Side-chain replacements in a nanobody modelled against a DUF7264 protein

A tyrosine on one strand of the target, a DUF7264 domain-containing protein from Mycobacteriales, meets both CDR1 and CDR3 of the starting nanobody. The structures and binding effects described here are model predictions, and none is an experimental finding.

Target sequence: MGYPTWRGDAPTRDITIYKGEDIKISGQLSRVVRDTNGAIVRDSSGRPQREPWVPPEGTEMYFVAYHKDASPDTKIPVSLDEHKFSTHIETTVAATIGDGDEFWLYIKTPDTPNGNPTVISTGTVSRRDPHGVQL

Starting nanobody: QVQLVESGGGLVQAEGSLRLSCLVSGDTFNIAFMGWYRQAPGKQREFVARINYYGNTDYADSVRGRFTISKDNSKKTLYLQMGSLQPEDTAVYYCRLAKFGSYWGQGTQVTVSS

Modelled complex:
């Protein structure tokens, strides 16, 4: 299990939300390629090669928004199809996600002790409304 | 799982200082951020300050420049240094830890007298 990593390894991504629009998030899971000795296989630039990763059956993914104003966290299941993931957050829920909220994209595999979620991506929400009336 | 215990509150005169501590026990993996919130009687709990996974900080406008949030990972402790305290800072202060859900402490009372 090489991805995602915790404590400084998770990529930072910011999300921009527009008033009245759904939020769509998608991506792909990958892992570092290793040779028969367990050593990392690298490309010509010295970077680790990566390959698509299909997580174990029973794996769950979640998008979690942590609201700055202390309202309850927004936790939304993310669909997983082999190595591809996606979620579609309807406008009624998307409207509750505010400027400056922190979000984390989590994965939870059944094969870890206690099933603790792992962070795939994190970032801060930027909210842009068409008329400049802020958030 | 995770428990949060605040300390350091008390009675202080206006323009005084206090340092709040929040000790985290249990599993500290996958923390999105930690923060301080406060609630005065009859009011909703409001944001004070937070420090996220990468160490970036944010403050409510009413405390910016007077309060400083920090953490000590080796001691599993979150701090709030409060300076230039005013009576309107009187509230119960709560520690928050966000990790696949949010955890809250029981709160510590801060009372600023004139």
């Amino acid at each position: 299990m090489g991805y995602p990593t915790w404590r400084g390894d998770a990529p930072t991504r910011d999300i921009t939300i527009y008033k009245g629009e759904d939020i769509k998030i998608s991506g792909q899971l990958s892992r570092v390629v290793r040779d028969t000795n367990g050593a990392i296989v690298r490309d010509s630039s010295g970077r680790p090669q990566r390959e698509p990763w299909v997580p174990p059956e029973g794996t769950e993914m979640y998008f979690v928004a942590y609201h700055k104003d202390a309202s309850p966290d927004t936790k939304i299941p993310v669909s997983l199809d082999e190595h591809k993931f996606s979620t579609h957050i309807e406008t009624t829920v998307a409207a509750t996600i505010g400027d400056g909220d922190e979000f984390w994209l989590y994965i939870k595999t059944p094969d870890t002790p206690n099933g603790n979620p792992t962070v795939i991506s994190t970032g801060t929400v930027s909210r842009r409304d068409p008329h400049g009336v802020q958030l | 799982q995770v428990q949060l215990v605040e300390s350091g509150g008390g009675l202080v005169q206006a323009e005084g200082s206090l340092r709040l501590s929040c000790l985290v026990s249990g599993d500290t993996f996958n923390i999105a951020f930690m923060g301080w919130y406060r609630q005065a009687p009859g009011k909703q709990r409001e944001f004070v300050a937070r420090i996220n996974y990468y160490g970036n900080t944010d403050y409510a406008d009413s405390v910016r420049g007077r309060f400083t949030i920090s953490k000590d990972n080796s001691k599993k402790t979150l701090y709030l240094q409060m300076g230039s305290l005013q009576p309107e800072d009187t509230a119960v202060y709560y520690c928050r830890l966000a990790k696949f859900g949010s955890y809250w402490g029981q709160g510590t009372q801060v009372t600023v007298s004139s």

Numbering is sequential along each chain, not by an antibody scheme. That tyrosine is the target's Tyr66, which lies near a charged loop carrying Lys68 and Asp73. Every replacement is made in the binder, on the best design so far.

Round 1. Asn52→Glu alters a CDR2 residue that hydrogen-bonds to target Glu102. Under this variant, interaction with the target is predicted to be strongly disfavoured, and it is dropped. The model cannot place the binder reliably, plausibly because two carboxylates would face each other.

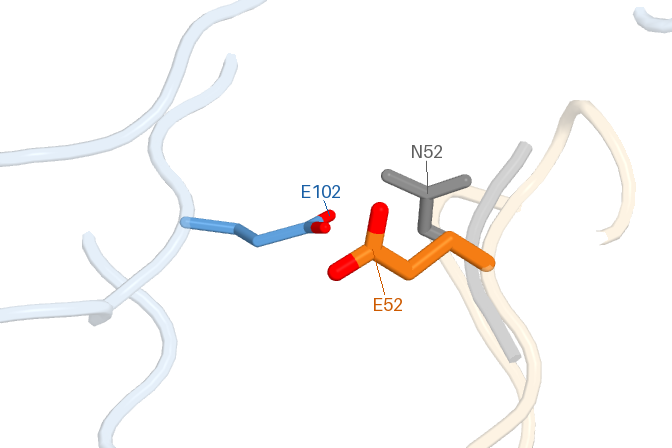
Asn52→Glu beside target Glu102, with the old side chain gray, the new one orange and target residues blue. These views use one predicted model apiece and draw its polar contacts as dashes; the text goes by what most predictions agree on, which may be fewer bonds.

Round 2. Asn30→Arg lengthens a CDR1 side chain resting on target Val119. Predicted affinity hardly moves, and the starting design stays. The arginine lies against target Trp104, while binder Tyr53 loses its hydrogen bond to the target's Gly8 backbone, so gains and losses may cancel.

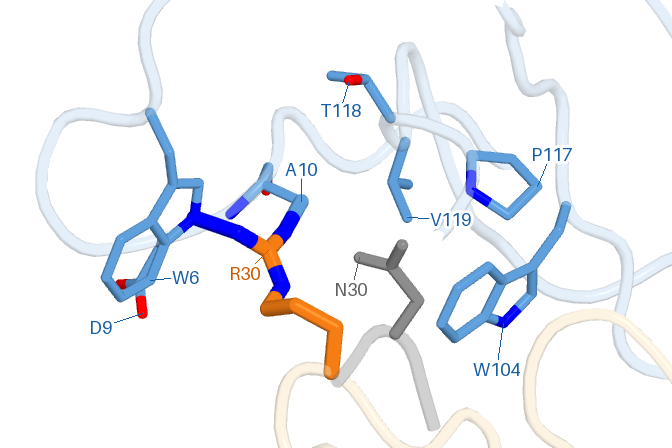
Asn30→Arg with target Trp6, Trp104 and Val119.

Round 3. Phe100→Trp enlarges a CDR3 ring nestled among target Tyr62, Val64, Lys75, Tyr106 and Pro117. This tends to leave modelled binding alone and is not kept. Tryptophan retains the Tyr62, Tyr106 and Pro117 contacts, which may suffice, although it gives up Val64, Lys75 and a backbone hydrogen bond to Tyr106.

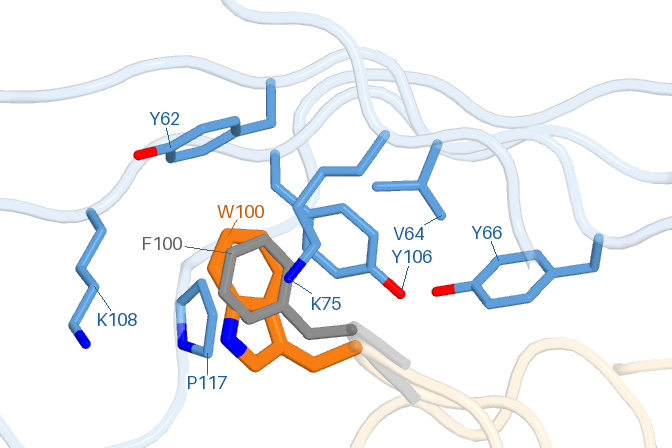
Phe100→Trp among target Tyr62, Val64, Tyr106 and Pro117.

Round 4. Arg96→Ser and Phe100→Lys change that same ring and a CDR3 arginine that salt-bridges target Asp73 and hydrogen-bonds to the His67 backbone. According to the prediction, the pair makes the binder far worse at holding the target, and it is discarded. No dependable complex emerges. Losing the salt bridge or putting a charge in the ring's place could each be responsible.

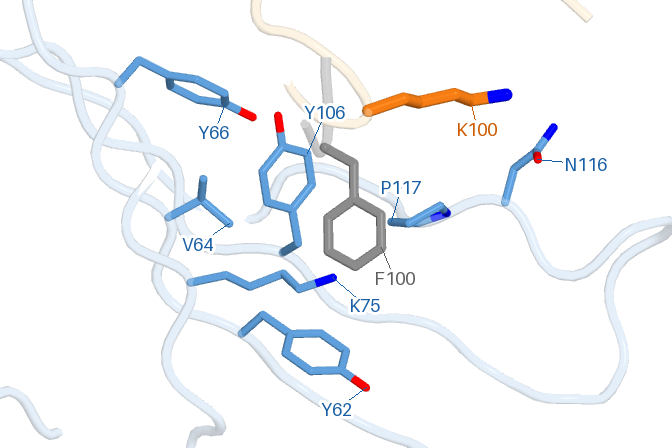
Phe100→Lys laid onto the earlier design's pose, with target Tyr62, Lys75 and Tyr106.

Round 5. Phe33→Leu and Ser102→Thr alter a CDR1 contact with target Tyr66 and Glu102 and a CDR3 residue hydrogen-bonded to target Asp73. The variant is predicted to perform better and becomes the best design so far. The pose shifts: leucine touches target Glu102 and Trp104, threonine keeps the Asp73 bonds, and binder Phe29, Asn30 and Ala32 lose some contact. The new seating may help, but neither replacement can be credited alone.

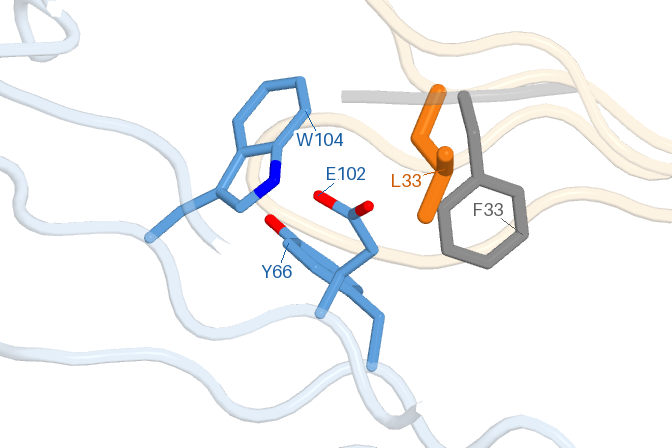
Phe33→Leu with target Tyr66, Glu102 and Trp104.

Round 6. Gly101→Met adds a side chain where CDR3 only grazes target Tyr66 and Asp73. Interaction is predicted to be favoured, and the replacement is carried forward. Binder Ile31 now reaches target Trp104, and binder Tyr37 leans on target Lys68. Methionine itself makes little contact, so the gain has no clear local explanation.

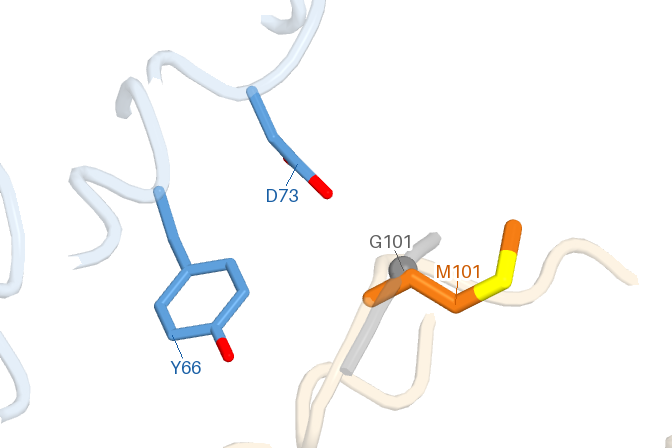
Gly101→Met near target Tyr66 and Asp73.

Round 7. Tyr54→Phe removes a CDR2 hydroxyl from a residue hydrogen-bonded to the target's Ala10 backbone, while Arg96→Asn replaces the partner of target Asp73. Predicted affinity moves sharply downward, and both are rejected. The binder's placement becomes uncertain. As in round 4, Arg96 is gone, which casts suspicion on that loss without isolating it.

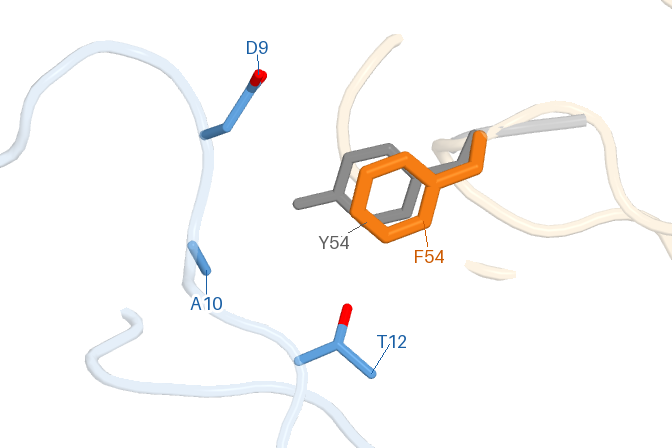
Tyr54→Phe laid onto the earlier design's pose, with target Asp9, Ala10 and Thr12.

Round 8. Consider Arg96→Gln, which changes only the residue linked to target His67 and Asp73. It tends to worsen modelled binding, and arginine stays. Glutamine finds no lasting partner, although binder Tyr54 gains a hydrogen bond to the target's Thr12 backbone. Arginine's reach and positive charge both seem to matter here.

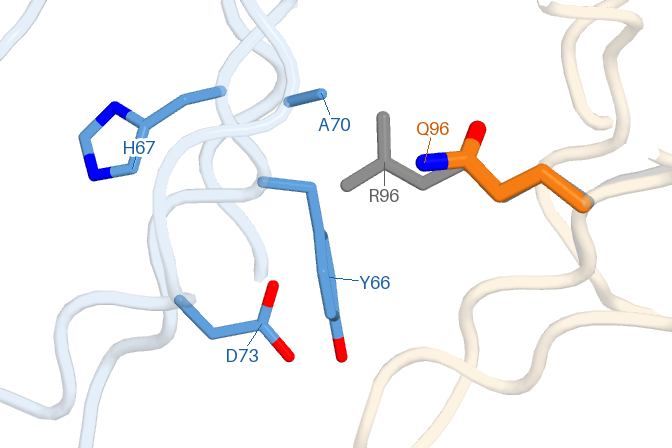
Arg96→Gln with target His67, Ala70 and Asp73.

Round 9. Lys99→Phe and Met101→Asp replace CDR3 residues with only glancing contacts, the former near target Tyr66, Trp104, Tyr106 and Val119, the latter near Tyr66 and Asp73. According to the prediction, they make the binder better at holding the target, and both are kept. Phenylalanine covers target Tyr106, Pro117 and Val119, aspartate salt-bridges target Lys75, and binder Arg50 gains a salt bridge with target Glu102. Nonpolar burial and charge pairing could both contribute.

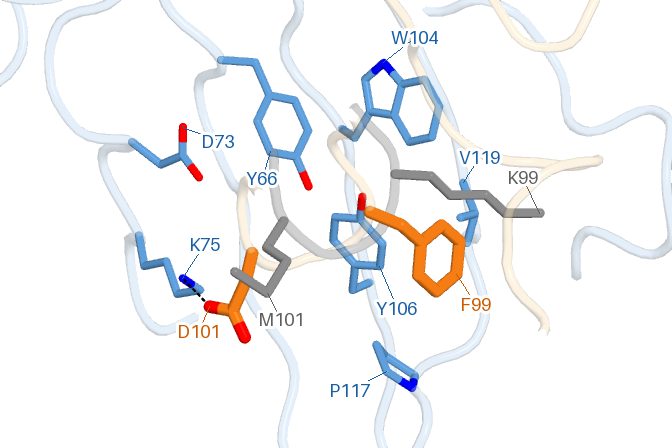
Lys99→Phe and Met101→Asp with target Lys75, Tyr106, Pro117 and Val119.

Round 10. Leu33→Phe restores a ring against target Tyr66, Glu102 and Trp104, while Phe100→Leu removes the one whose pocket now includes target Lys108. The variant is predicted to perform worse than the best design so far and is dropped. Position 33 keeps its partners, but Leu100 no longer lies against target Tyr62, Val64, Lys75 or Lys108. An underfilled pocket is the likelier cause.

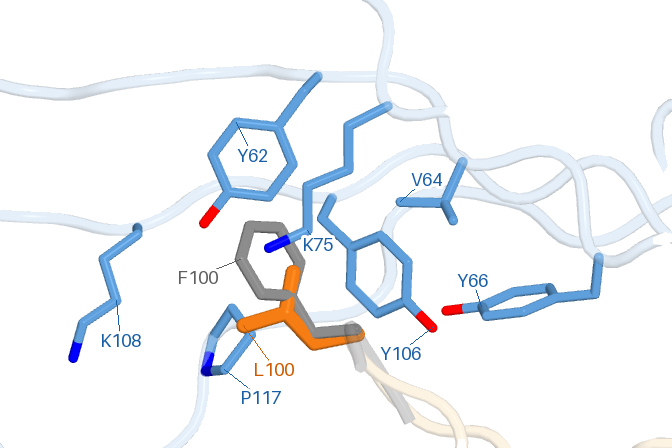
Phe100→Leu among target Tyr62, Val64, Lys75, Tyr106 and Lys108.

Round 11. Asp27→Lys changes a CDR1 residue hydrogen-bonded to target Asn116, and Tyr53→Ile a CDR2 ring that touches target Trp6 and hydrogen-bonds to the Gly8 backbone. Interaction is predicted to be essentially unaffected, and neither is adopted. Lysine has no stable partner and isoleucine merely brushes target Trp104 and Thr122, suggesting that the original contacts contribute little.

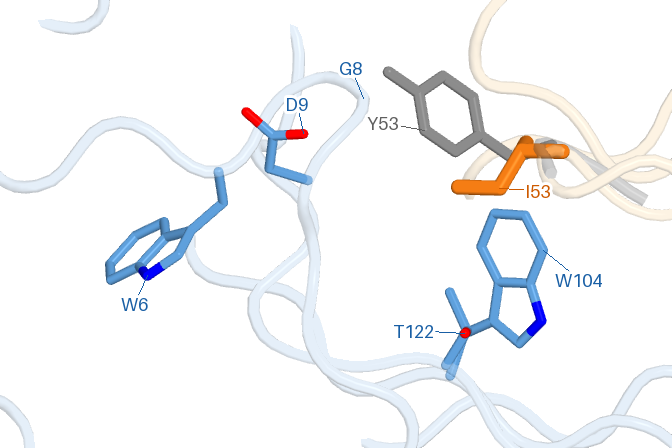
Tyr53→Ile with target Trp6, Gly8, Trp104 and Thr122.

Round 12. Arg96→Asn again replaces the partner of target Asp73, now alongside Ala98→Ile at a CDR3 position lying against target Tyr66. Predicted affinity falls steeply, and the pair is discarded. The binder adopts a different pose in which neither new residue holds the target. Crowding by isoleucine may compound the lost salt bridge.

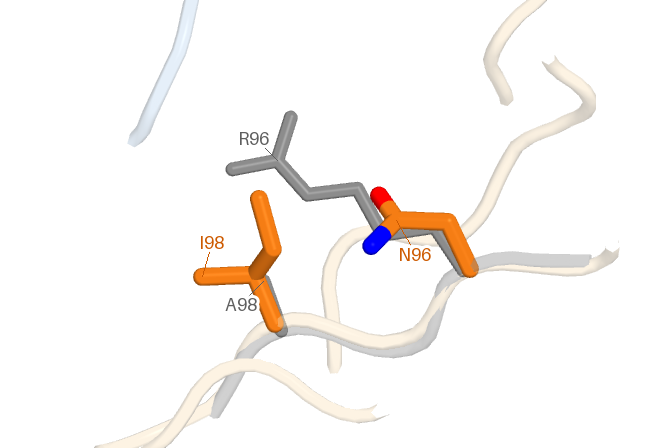
Arg96→Asn and Ala98→Ile, with the old binder laid onto the new pose and no target residue near enough to draw.

Round 13. Tyr54→Leu and Thr102→Ser alter residues hydrogen-bonded to the target's Ala10 backbone and Asp73, respectively. Together they tend to leave modelled binding alone and are not kept. Leucine only skims target Gly8, but binder Tyr53 takes over the Ala10 bond, and serine holds Asp73 as threonine does. Either small hydroxyl residue appears adequate at 102.

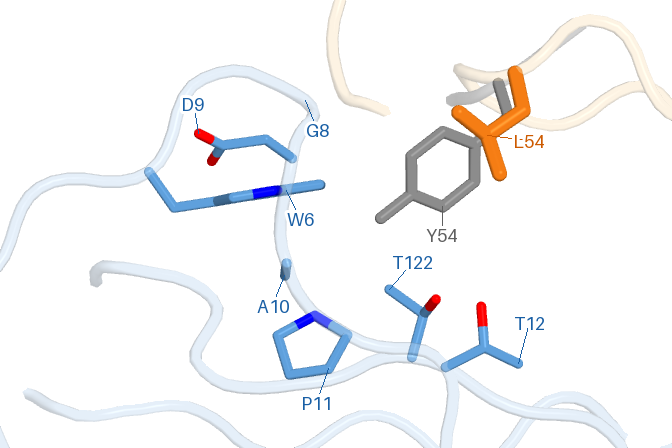
Tyr54→Leu with target Gly8, Ala10 and Thr12.

Round 14. Phe100→Met and Thr102→Arg change the pocket ring and the hydroxyl residue bound to target Asp73. According to the prediction, they make the binder far worse at holding the target, and both are rejected. Methionine keeps only target Pro117 and a backbone bond to Tyr66. Arginine bonds to the target's Ala70 and Ser71 backbone instead of Asp73, and binder Asp101 loses target Lys75. The disruption seems spread across CDR3.

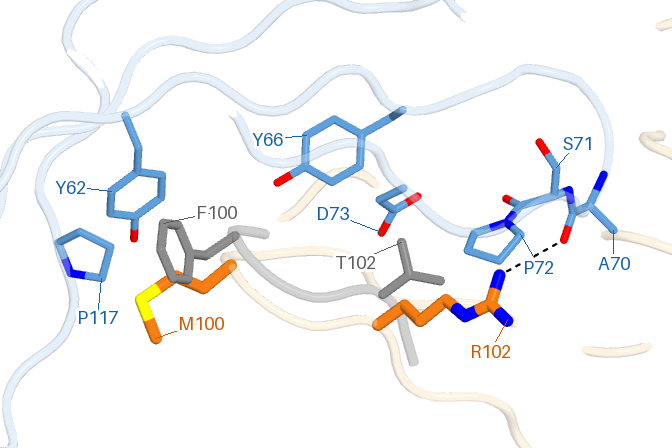
Phe100→Met and Thr102→Arg with target Tyr66, Ala70, Ser71, Asp73 and Pro117.

Round 15. Tyr53→Phe and Tyr54→Leu replace the CDR2 tyrosines bonded to the target backbone at Gly8 and Ala10. The variant is predicted to perform on par with the best design so far, which stays. Phenylalanine settles against target Asp9, Trp104 and Thr122, while leucine makes little contact. Both hydrogen bonds appear dispensable.

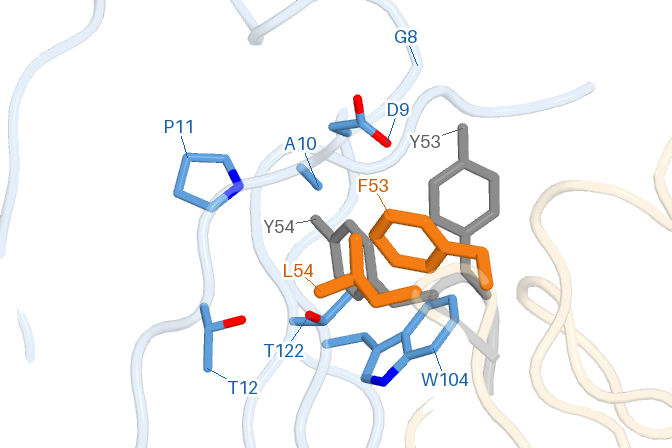
Tyr53→Phe and Tyr54→Leu with target Asp9, Thr12, Trp104 and Thr122.

Round 16. Tyr53→Asn shrinks the side chain touching target Trp6 and Gly8. Interaction is predicted to be about unchanged, and tyrosine is retained. Asparagine rests on target Trp104 instead, suggesting that this position needs no ring.

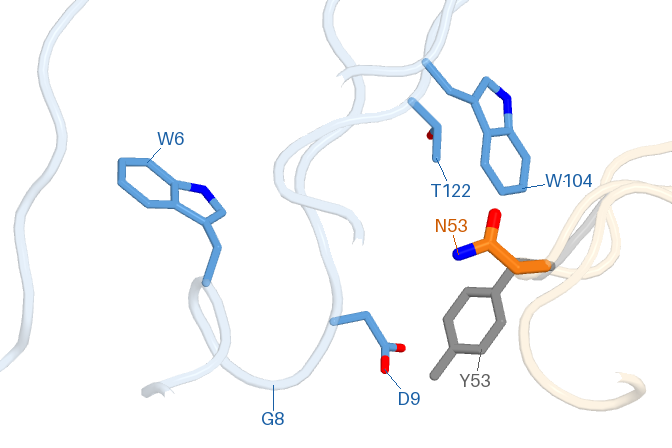
Tyr53→Asn with target Trp6, Gly8 and Trp104.

Round 17. Phe100→Trp revisits the pocket between target Tyr62 and Pro117, now with Phe99 and Asp101 as binder neighbours. Predicted affinity does not move appreciably, and phenylalanine stays. Tryptophan reproduces its side-chain contacts and its backbone bonds to target Tyr66, Lys75 and Tyr106, so either ring seems to fit.

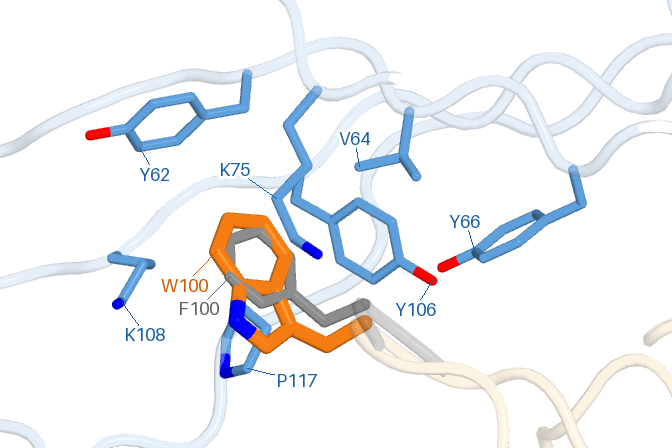
Phe100→Trp among target Tyr62, Val64, Lys75, Tyr106, Lys108 and Pro117.

The best design overall comes from round 9 and carries Phe33→Leu, Lys99→Phe, Gly101→Asp and Ser102→Thr. Its interface is modelled with confidence, and it is predicted to bind far better than the starting nanobody.

Final nanobody: QVQLVESGGGLVQAEGSLRLSCLVSGDTFNIALMGWYRQAPGKQREFVARINYYGNTDYADSVRGRFTISKDNSKKTLYLQMGSLQPEDTAVYYCRLAFFDTYWGQGTQVTVSS

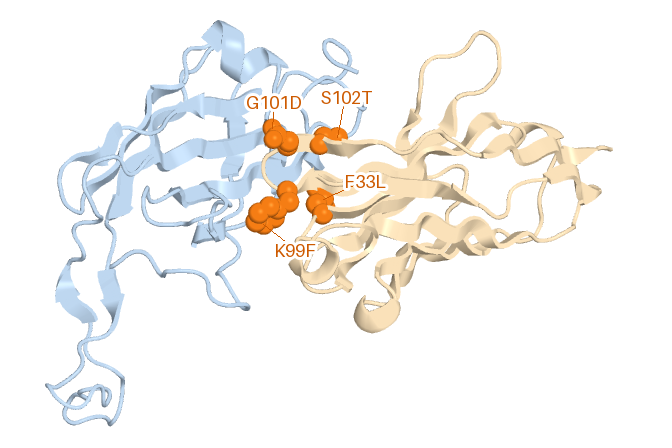
The whole final complex, with the target pale blue, the binder pale orange and side chains that differ from the start as orange spheres.

The predictions favour an interface carried by CDR3. They call for arginine at binder position 96 facing target Asp73, and phenylalanine or tryptophan at 100 in the pocket lined by target Tyr62, Tyr106 and Pro117. They also favour, as a pair, phenylalanine at 99 over the target's nonpolar patch around Val119 and aspartate at 101 beside target Lys75. Serine or threonine at 102 suits target Asp73, and the best design has leucine at 33 and alanine at 98 against target Tyr66. Binder positions 27, 30, 53 and 54 look tolerant.

The predictions argue against an acid at binder position 52, opposite target Glu102, and against shorter neutral residues at 96. Non-aromatic residues at 100, isoleucine at 98 and arginine at 102 also look unfavourable, although each appears only alongside another replacement.